# Fitting an antibody to a PilZ domain

How does an antibody grip a surface where exposed backbone lies among hydrophobic side chains? Backbone groups need hydrogen-bond partners when they lose their water, while their greasy neighbours need a close fit. This site on a PilZ domain-containing protein from Gammaproteobacteria poses both problems. Every structure and outcome here comes from a predictive model, and no binding has been measured.

Target sequence: MRQHSRFSFRHISSIQVTNRLNGEPMGYVADLSLGGLRLVAKQPLAVGGCYEMVLHVPGHGERVRQIEAVVICQWSRKDSRRDSFEMGFALDRPSAEFTAMVAEQLPRRRKVY

Starting antibody Fv: VH: QVQLQESGPGLVKPSETLSLTCTVSGFPISKSAWHWVRQAPGKGLEWLGVIDIRGNPIYNTPFTSRLTISVDTSKNQFSLKLSSVTAADTAVYYCARNYAATLGHWGQGTLVTVSS VL: EIVLTQSPDFQSVTPKEKVTITCRASQSVINSLHWYQQKPDQSPKLLIKHATTLESGIPSRFSGSGSGTDFTLTINSLEAEDAATYYCQQMYSTYWTFGQGTKLEIK

Here is the predicted structure of the unmutated complex.
């Protein structure tokens, strides 16, 4: 199922991502699906590379849930106008916590162009 | 089982274009990223580039002006073209699949000699 | 570009001995460092992924350690079939790189 509803009035763009192994920022989530995510960053990651991510997902009452995911970079595209990179990732292995979080974000939504 | 096989001319004249095809069997080419790696005789491995699942190539810096990597989904193949070759481009050329975040599947390699 | 420097370039070894090969990265690759074995006239074969994880089907005498910039491949009790060239490889940056290789010969 395509989920190209970037900024579909959810808090998806407020999901910051850090590298689990060193804590460094990796970018922010631009799109989510049950099998992966799309990331926007200032630095590219390697296509084919495997990354351990921590997604900082806003929860109830100012709480931030930390959801770990192991992902493989599927594609990368430079946005020269914004001096940034857009990258697609697929889960390397199933993650029930990631899947549950995505399911919470999937209520019917109008597309935002 | 996923299998990769390189094919193309074994001899290329200087200044011409080296052209190779990797035929993939046992897996849809559109579902993975694919790499080219070469090895000059007696030398180490050199990464040339990758084509991602959307067909976007990324080339190693020394090759950005000469290298083209492309995919033919209908034939389940991906290809390499290296223009303006010299004797320094003589090497065994390998295609490889990005699998489990590594290069776990390789073709057998094909030697390309650049000579007059 | 991230440069990977292996040591030694070549080593002559006796079966049953412990062999240690090092790989140093010019900047941190965290754990995005992999080891390949290449026997003469063969394609490279993945041995160890993510610095320490043994690939399925690889004998347990192979192990990897390290993180950041300094990595080690160890062969505990070398077998004659382990004569090969060994490469480290990083996939942390956009541009993948290999070390220059370490050739192991028997005797």
């Amino acid at each position: 199922m395509r989920q190209h509803s970037r900024f579909s009035f959810r808090h998806i763009s407020s999901i910051q991502v850090t590298n689990r192994l060193n804590g460094e920022p990796m970018g922010y989530v631009a799109d989510l699906s049950l099998g992966g995510l799309r990331l926007v960053a200032k630095q590219p990651l390697a296509v084919g590379g495997c990354y351990e991510m921590v997604l900082h997902v806003p929860g109830h009452g100012e709480r931030v849930r930390q959801i770990e995911a192991v992902v493989i970079c599927q594609w990368s595209r430079k946005d020269s106008r914004r001096d940034s990179f857009e990258m697609g990732f697929a889960l390397d292995r199933p993650s029930a916590e990631f899947t549950a979080m995505v399911a919470e974000q999937l209520p019917r939504r109008r597309k935002v162009y | 089982q996923v299998q990769l096989q390189e094919s193309g001319p074994g001899l290329v004249k200087p200044s011409e274009t080296l052209s190779l095809t990797c035929t993939v069997s046992g897996f849809p080419i559109s579902k993975s990223a694919w790499h080219w790696v070469r090895q000059a005789p007696g030398k180490g491995l050199e990464w040339l580039g990758v084509i991602d699942i959307r067909g976007n190539p990324i080339y190693n810096t020394p090759f950005t002006s000469r290298l083209t990597i492309s995919v033919d989904t209908s034939k389940n193949q991906f290809s390499l073209k290296l223009s303006s070759v010299t004797a320094a481009d003589t090497a065994v050329y390998y295609c490889a699949r990005n699998y489990a975040a590594t290069l776990g599947h390789w073709g057998q390699g094909t030697l390309v000699t650049v000579s007059s | 570009e991230i440069v990977l420097t292996q040591s030694p370039d070549f080593q002559s070894v006796t079966p049953k001995e412990k062999v240690t090969i090092t790989c140093r990265a010019s900047q941190s690759v965290i754990n995005s460092l992999h080891w390949y074995q290449q026997k003469p006239d063969q394609s490279p074969k993945l041995l160890i992924k993510h610095a320490t994880t043994l690939e399925s089907g690889i004998p347990s005498r192979f192990s990897g350690s390290g993180s950041g910039t300094d990595f080690t491949l160890t062969i505990n009790s070398l077998e004659a079939e382990d004569a090969a060239t060994y490469y480290c490889q990083q996939m942390y940056s956009t541009y993948w790189t290999f070390g220059q290789g370490t050739k192991l010969e028997i005797k």

H: and L: mark the antibody's heavy and light chains, and unprefixed residues belong to the target. Numbering is sequential along each chain. Each mutant is built on and compared with the baseline, the best design so far.

## CDR-H2 and the target's W75

What happens with H:R54→G and H:N56→S together? Predicted affinity is far lower. In the starting design, H:R54 rests against W75 and H:N56 grazes S76, but the mutant cannot be placed reliably. Lost packing or a more flexible loop could be responsible, though the mutations are not tested separately.

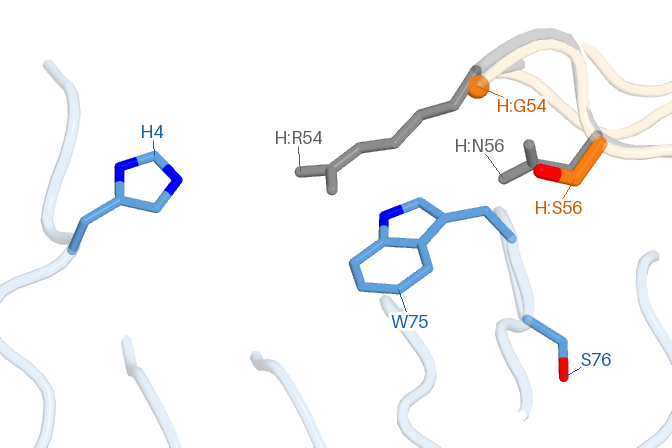
H:R54→G and H:N56→S laid onto the baseline pose, with old side chains gray, new ones orange, and target residues H4, W75 and S76 blue. In every panel, a dashed line is a polar contact in that particular model; a bond that most other predictions lack is treated as absent in the text.

## The light-chain loops

How does L:I30→L fare alongside L:T94→V? Predicted affinity increases, and this mutant becomes the baseline. In CDR-L1, leucine meets L21 and N22 as isoleucine does. In CDR-L3, valine settles against P44 and L45, which threonine only skims, while the L:Y92 backbone loses its hydrogen bond to Y51. Trading a hydroxyl for a methyl plausibly suits that nonpolar patch, but the credit belongs to the pair.

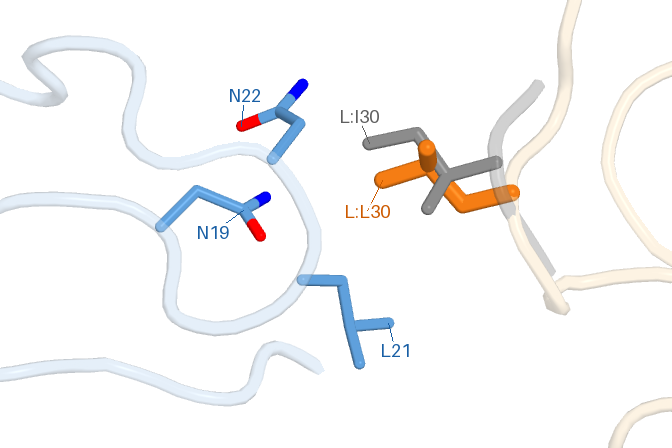
L:I30→L beside N19, L21 and N22.

What if L:L30→D and L:Y92→K add charges to these loops? The mutant is predicted to bind more weakly. Aspartate hydrogen-bonds to N22 but gives up leucine's packing, and lysine, like tyrosine, makes only glancing contact. H:A101 also shifts from I72 to G49. The new bond may be poor compensation for uncovering the hydrophobic L21, although either mutation could contribute.

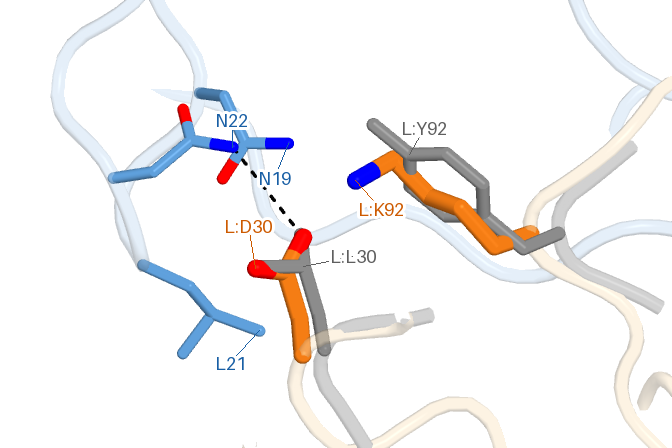
L:L30→D and L:Y92→K with N19, L21 and N22.

Does L:Y92→I make a difference? It is predicted to be tolerated, with no gain, so tyrosine stays. Both side chains merely brush A46 and Y51, suggesting that the ring contributes little. A new contact between L:N31 and L21 brings no evident benefit.

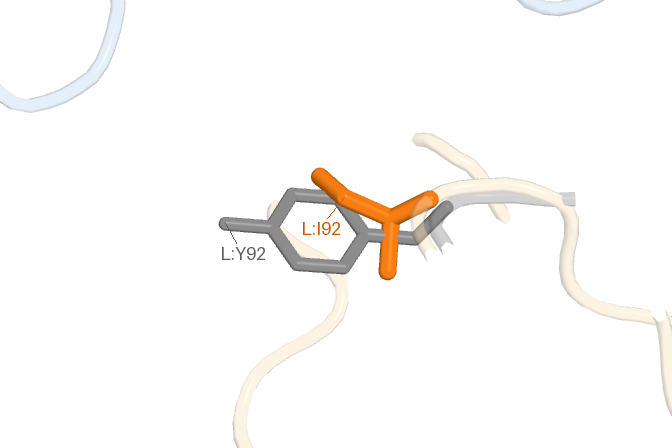
L:Y92→I, with no target residue near enough to draw.

What comes of combining L:M91→D with L:V94→T? Predicted affinity decreases sharply. In the baseline, methionine lies against G49 and valine against P44 and L45, whereas no dependable arrangement emerges for the mutant. Burying a carboxylate beside the target's backbone may be costly, but that cannot be separated from the return to threonine.

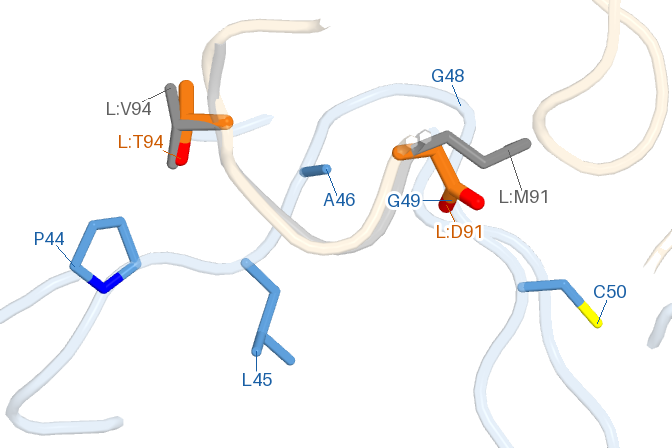
L:M91→D and L:V94→T laid onto the baseline pose near P44, L45 and G49.

## Around the target's V47, G48 and G49

What does H:A33→P do in CDR-H1? It is predicted to be advantageous and is carried forward. Alanine hardly reaches V47, while proline presses against V47 and Q74, and L:N31 gains contact with L21. The ring probably fills space beside the valine and may also stiffen the loop.

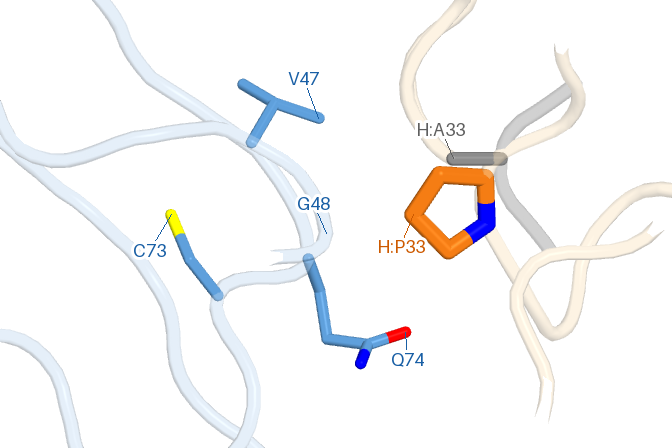
H:A33→P beside V47, G48, C73 and Q74.

And L:M91→N in CDR-L3? This mutant is predicted to bind more tightly and becomes the baseline. Methionine's packing against G49 gives way to faint contacts with A46, G48, G49 and Y51, which do not readily explain the gain. Elsewhere, H:R54 is no longer close to the similarly charged R77, possibly easing repulsion.

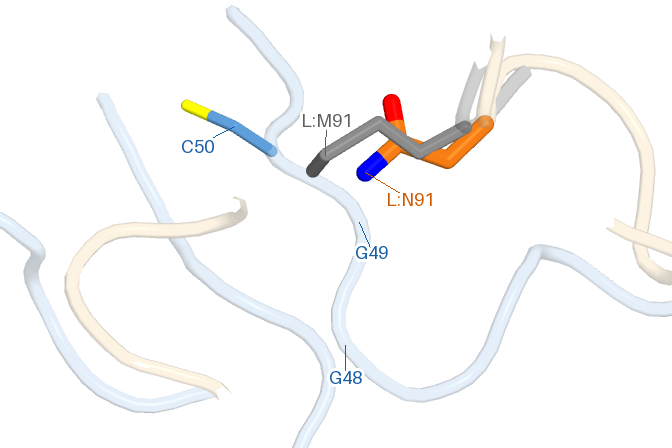
L:M91→N beside G48, G49 and C50.

How does the interface respond to L:W96→L? Predicted affinity is lower. Tryptophan covers G48 and hydrogen-bonds to the V47 backbone, while leucine holds no lasting contact. Glycine leaves the backbone accessible, which likely suits a flat ring with its own hydrogen-bond donor.

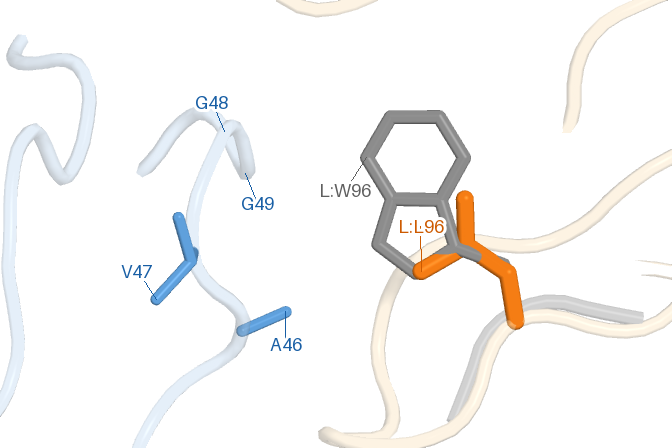
L:W96→L near A46, V47, G48 and G49.

What follows from H:V50→L in CDR-H2 plus H:N98→R in CDR-H3? The pair is predicted to be severely damaging. Leucine still meets V47, and arginine lies against G48 and I72, but asparagine's hydrogen bond to the G48 backbone is gone. H:D52 loses its V47 contact and its bond to S76, and H:I53 loses its backbone bond to Q74. The combined bulk may push CDR-H2 out of register.

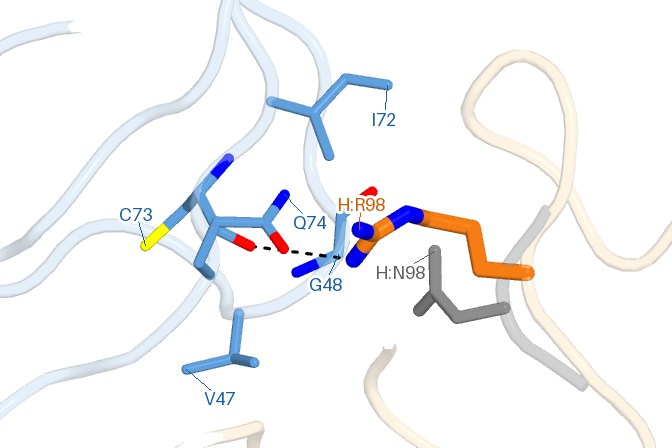
H:N98→R among V47, G48, I72 and Q74.

What about H:N98→L alone? The mutant is predicted to bind far more weakly. Asparagine both touches G48 and bonds to its backbone, whereas leucine keeps no steady hold on the target. Because the two are similar in size, the polar amide appears to be what matters.

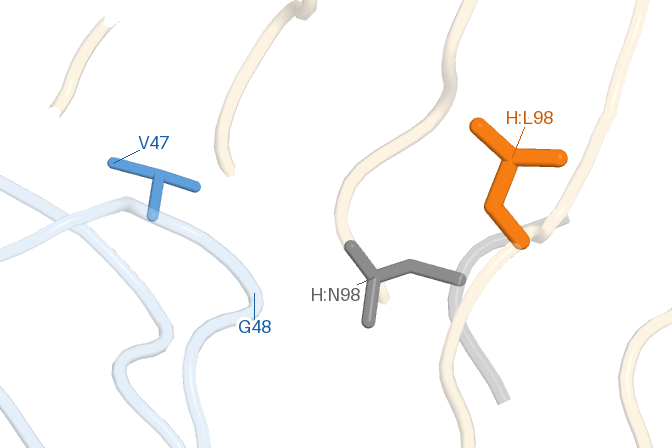
H:N98→L beside V47 and G48.

Does the picture change when H:I58→L accompanies H:N98→L? Predicted affinity is again far lower than the baseline's. H:L98 now touches G48, still without the hydrogen bond, and H:L58 loses isoleucine's contact with V47. A new bond from H:N56 to the S76 backbone and contact between L:V94 and A46 do not compensate. Since H:N98→L is so costly alone, the effect of H:I58→L remains unclear.

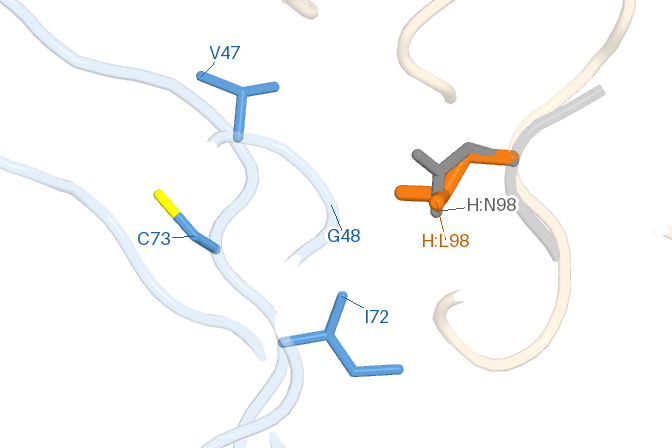
H:N98→L with V47, G48, I72 and C73.

## The Q74–S76 strand and the light-chain edge

How much does H:R54→T matter? Predicted affinity is about the same, and arginine is retained. Threonine also rests against W75, and H:N56 gains a hydrogen bond to the S76 backbone. Neither length nor positive charge seems necessary here.

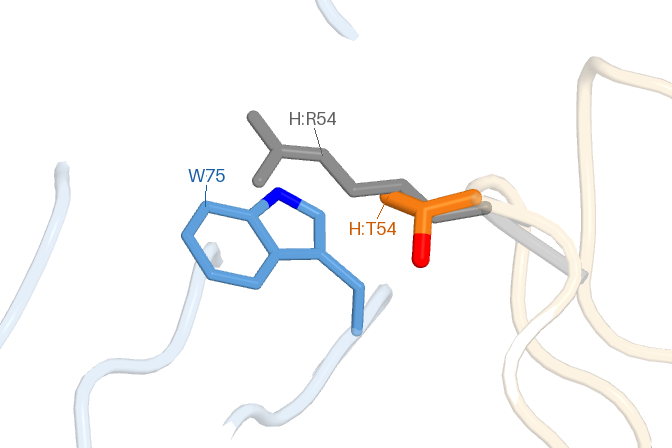
H:R54→T beside W75.

What is the effect of the reversal H:P33→A? Predicted affinity decreases, so proline stays. Close contact with V47 fades to a light touch. This agrees with the forward mutation and supports the idea that proline fills useful space.

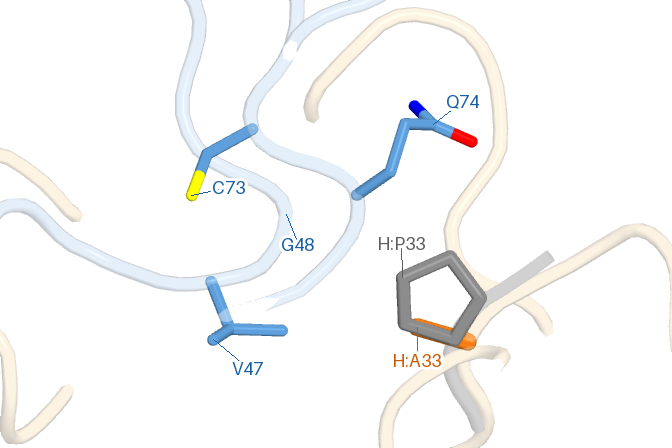
H:P33→A near V47, G48, C73 and Q74.

Where does trimming a carbon with H:I53→V lead? Predicted affinity is essentially unchanged, and the baseline stands. Valine preserves the packing against Q74 and W75 and the backbone-to-backbone hydrogen bond with Q74. Either β-branched residue apparently supports this geometry.

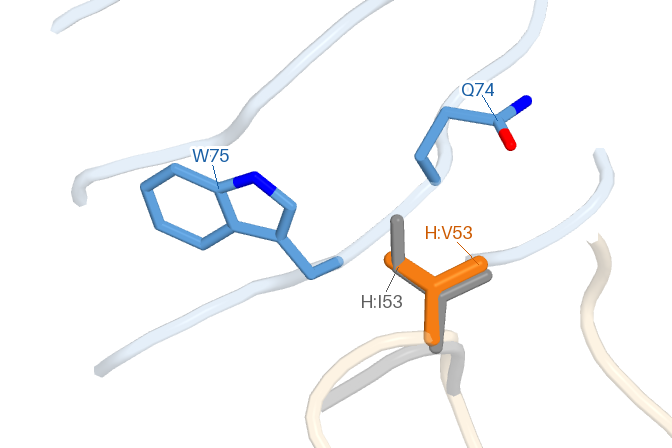
H:I53→V beside Q74 and W75.

What happens when L:Y92→F removes a hydroxyl? The mutation is predicted to be tolerated, without an advantage, and is not kept. Tyrosine skims N22, A46 and Y51, while phenylalanine bonds to Y51 through its own backbone. The hydroxyl seems dispensable.

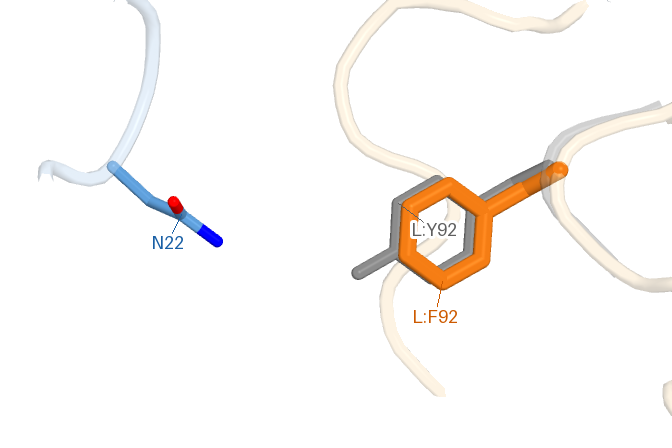
L:Y92→F near N22.

How do H:D52→K and L:N31→V fare together? Predicted affinity is much lower. In the baseline, aspartate nestles against V47 and W75 and bonds to the S76 backbone, while L:N31 touches L21. The mutant has no trustworthy modelled position. Lysine is longer and cannot accept a hydrogen bond as aspartate does, which offers one explanation, but neither mutation is isolated.

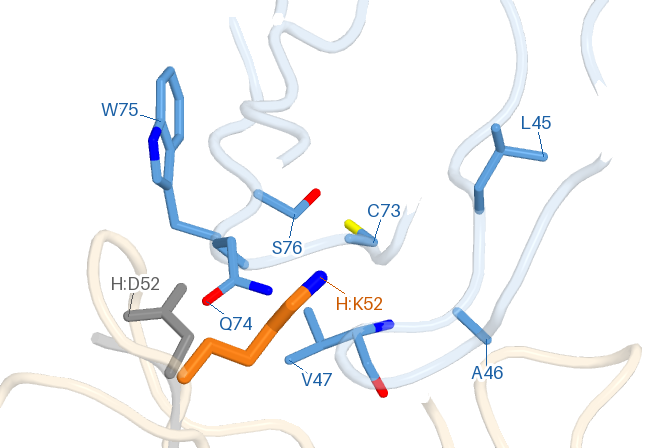
H:D52→K laid onto the baseline pose near V47, W75 and S76.

## The whole interface

The best design carries H:A33→P, L:I30→L, L:M91→N and L:T94→V. Its interface is modelled with confidence, and its predicted affinity is far higher than the starting design's.

Its sequence: VH: QVQLQESGPGLVKPSETLSLTCTVSGFPISKSPWHWVRQAPGKGLEWLGVIDIRGNPIYNTPFTSRLTISVDTSKNQFSLKLSSVTAADTAVYYCARNYAATLGHWGQGTLVTVSS VL: EIVLTQSPDFQSVTPKEKVTITCRASQSVLNSLHWYQQKPDQSPKLLIKHATTLESGIPSRFSGSGSGTDFTLTINSLEAEDAATYYCQQNYSVYWTFGQGTKLEIK

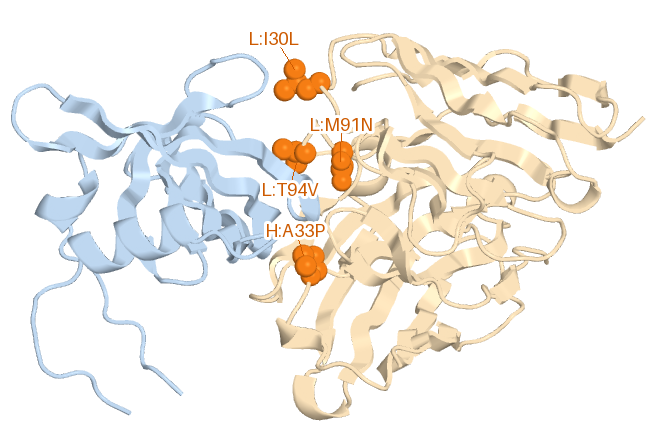
The final complex, with the target pale blue, the binder pale orange, and side chains that differ from the start as orange spheres.

What does this target want from a binder? The predictions favor snug packing around V47 combined with hydrogen bonds to exposed backbone. The clearest preferences are proline at H:33, asparagine at H:98 and tryptophan at L:96. H:V50 and H:I58 add aliphatic contact with V47, while H:D52 and the H:I53 backbone engage the Q74–S76 strand. On the light chain, asparagine is favored over methionine at L:91, and L:L30 and L:V94 are favored as a pair.

There is room for valine at H:53, threonine at H:54, and isoleucine or phenylalanine at L:92. The predictions argue against leucine at H:98 or L:96, where it removes a bond to the target's backbone. On the less direct evidence of paired mutations, they also discourage glycine at H:54, added bulk at H:50 and H:98, lysine at H:52, and aspartate at L:30 or L:91.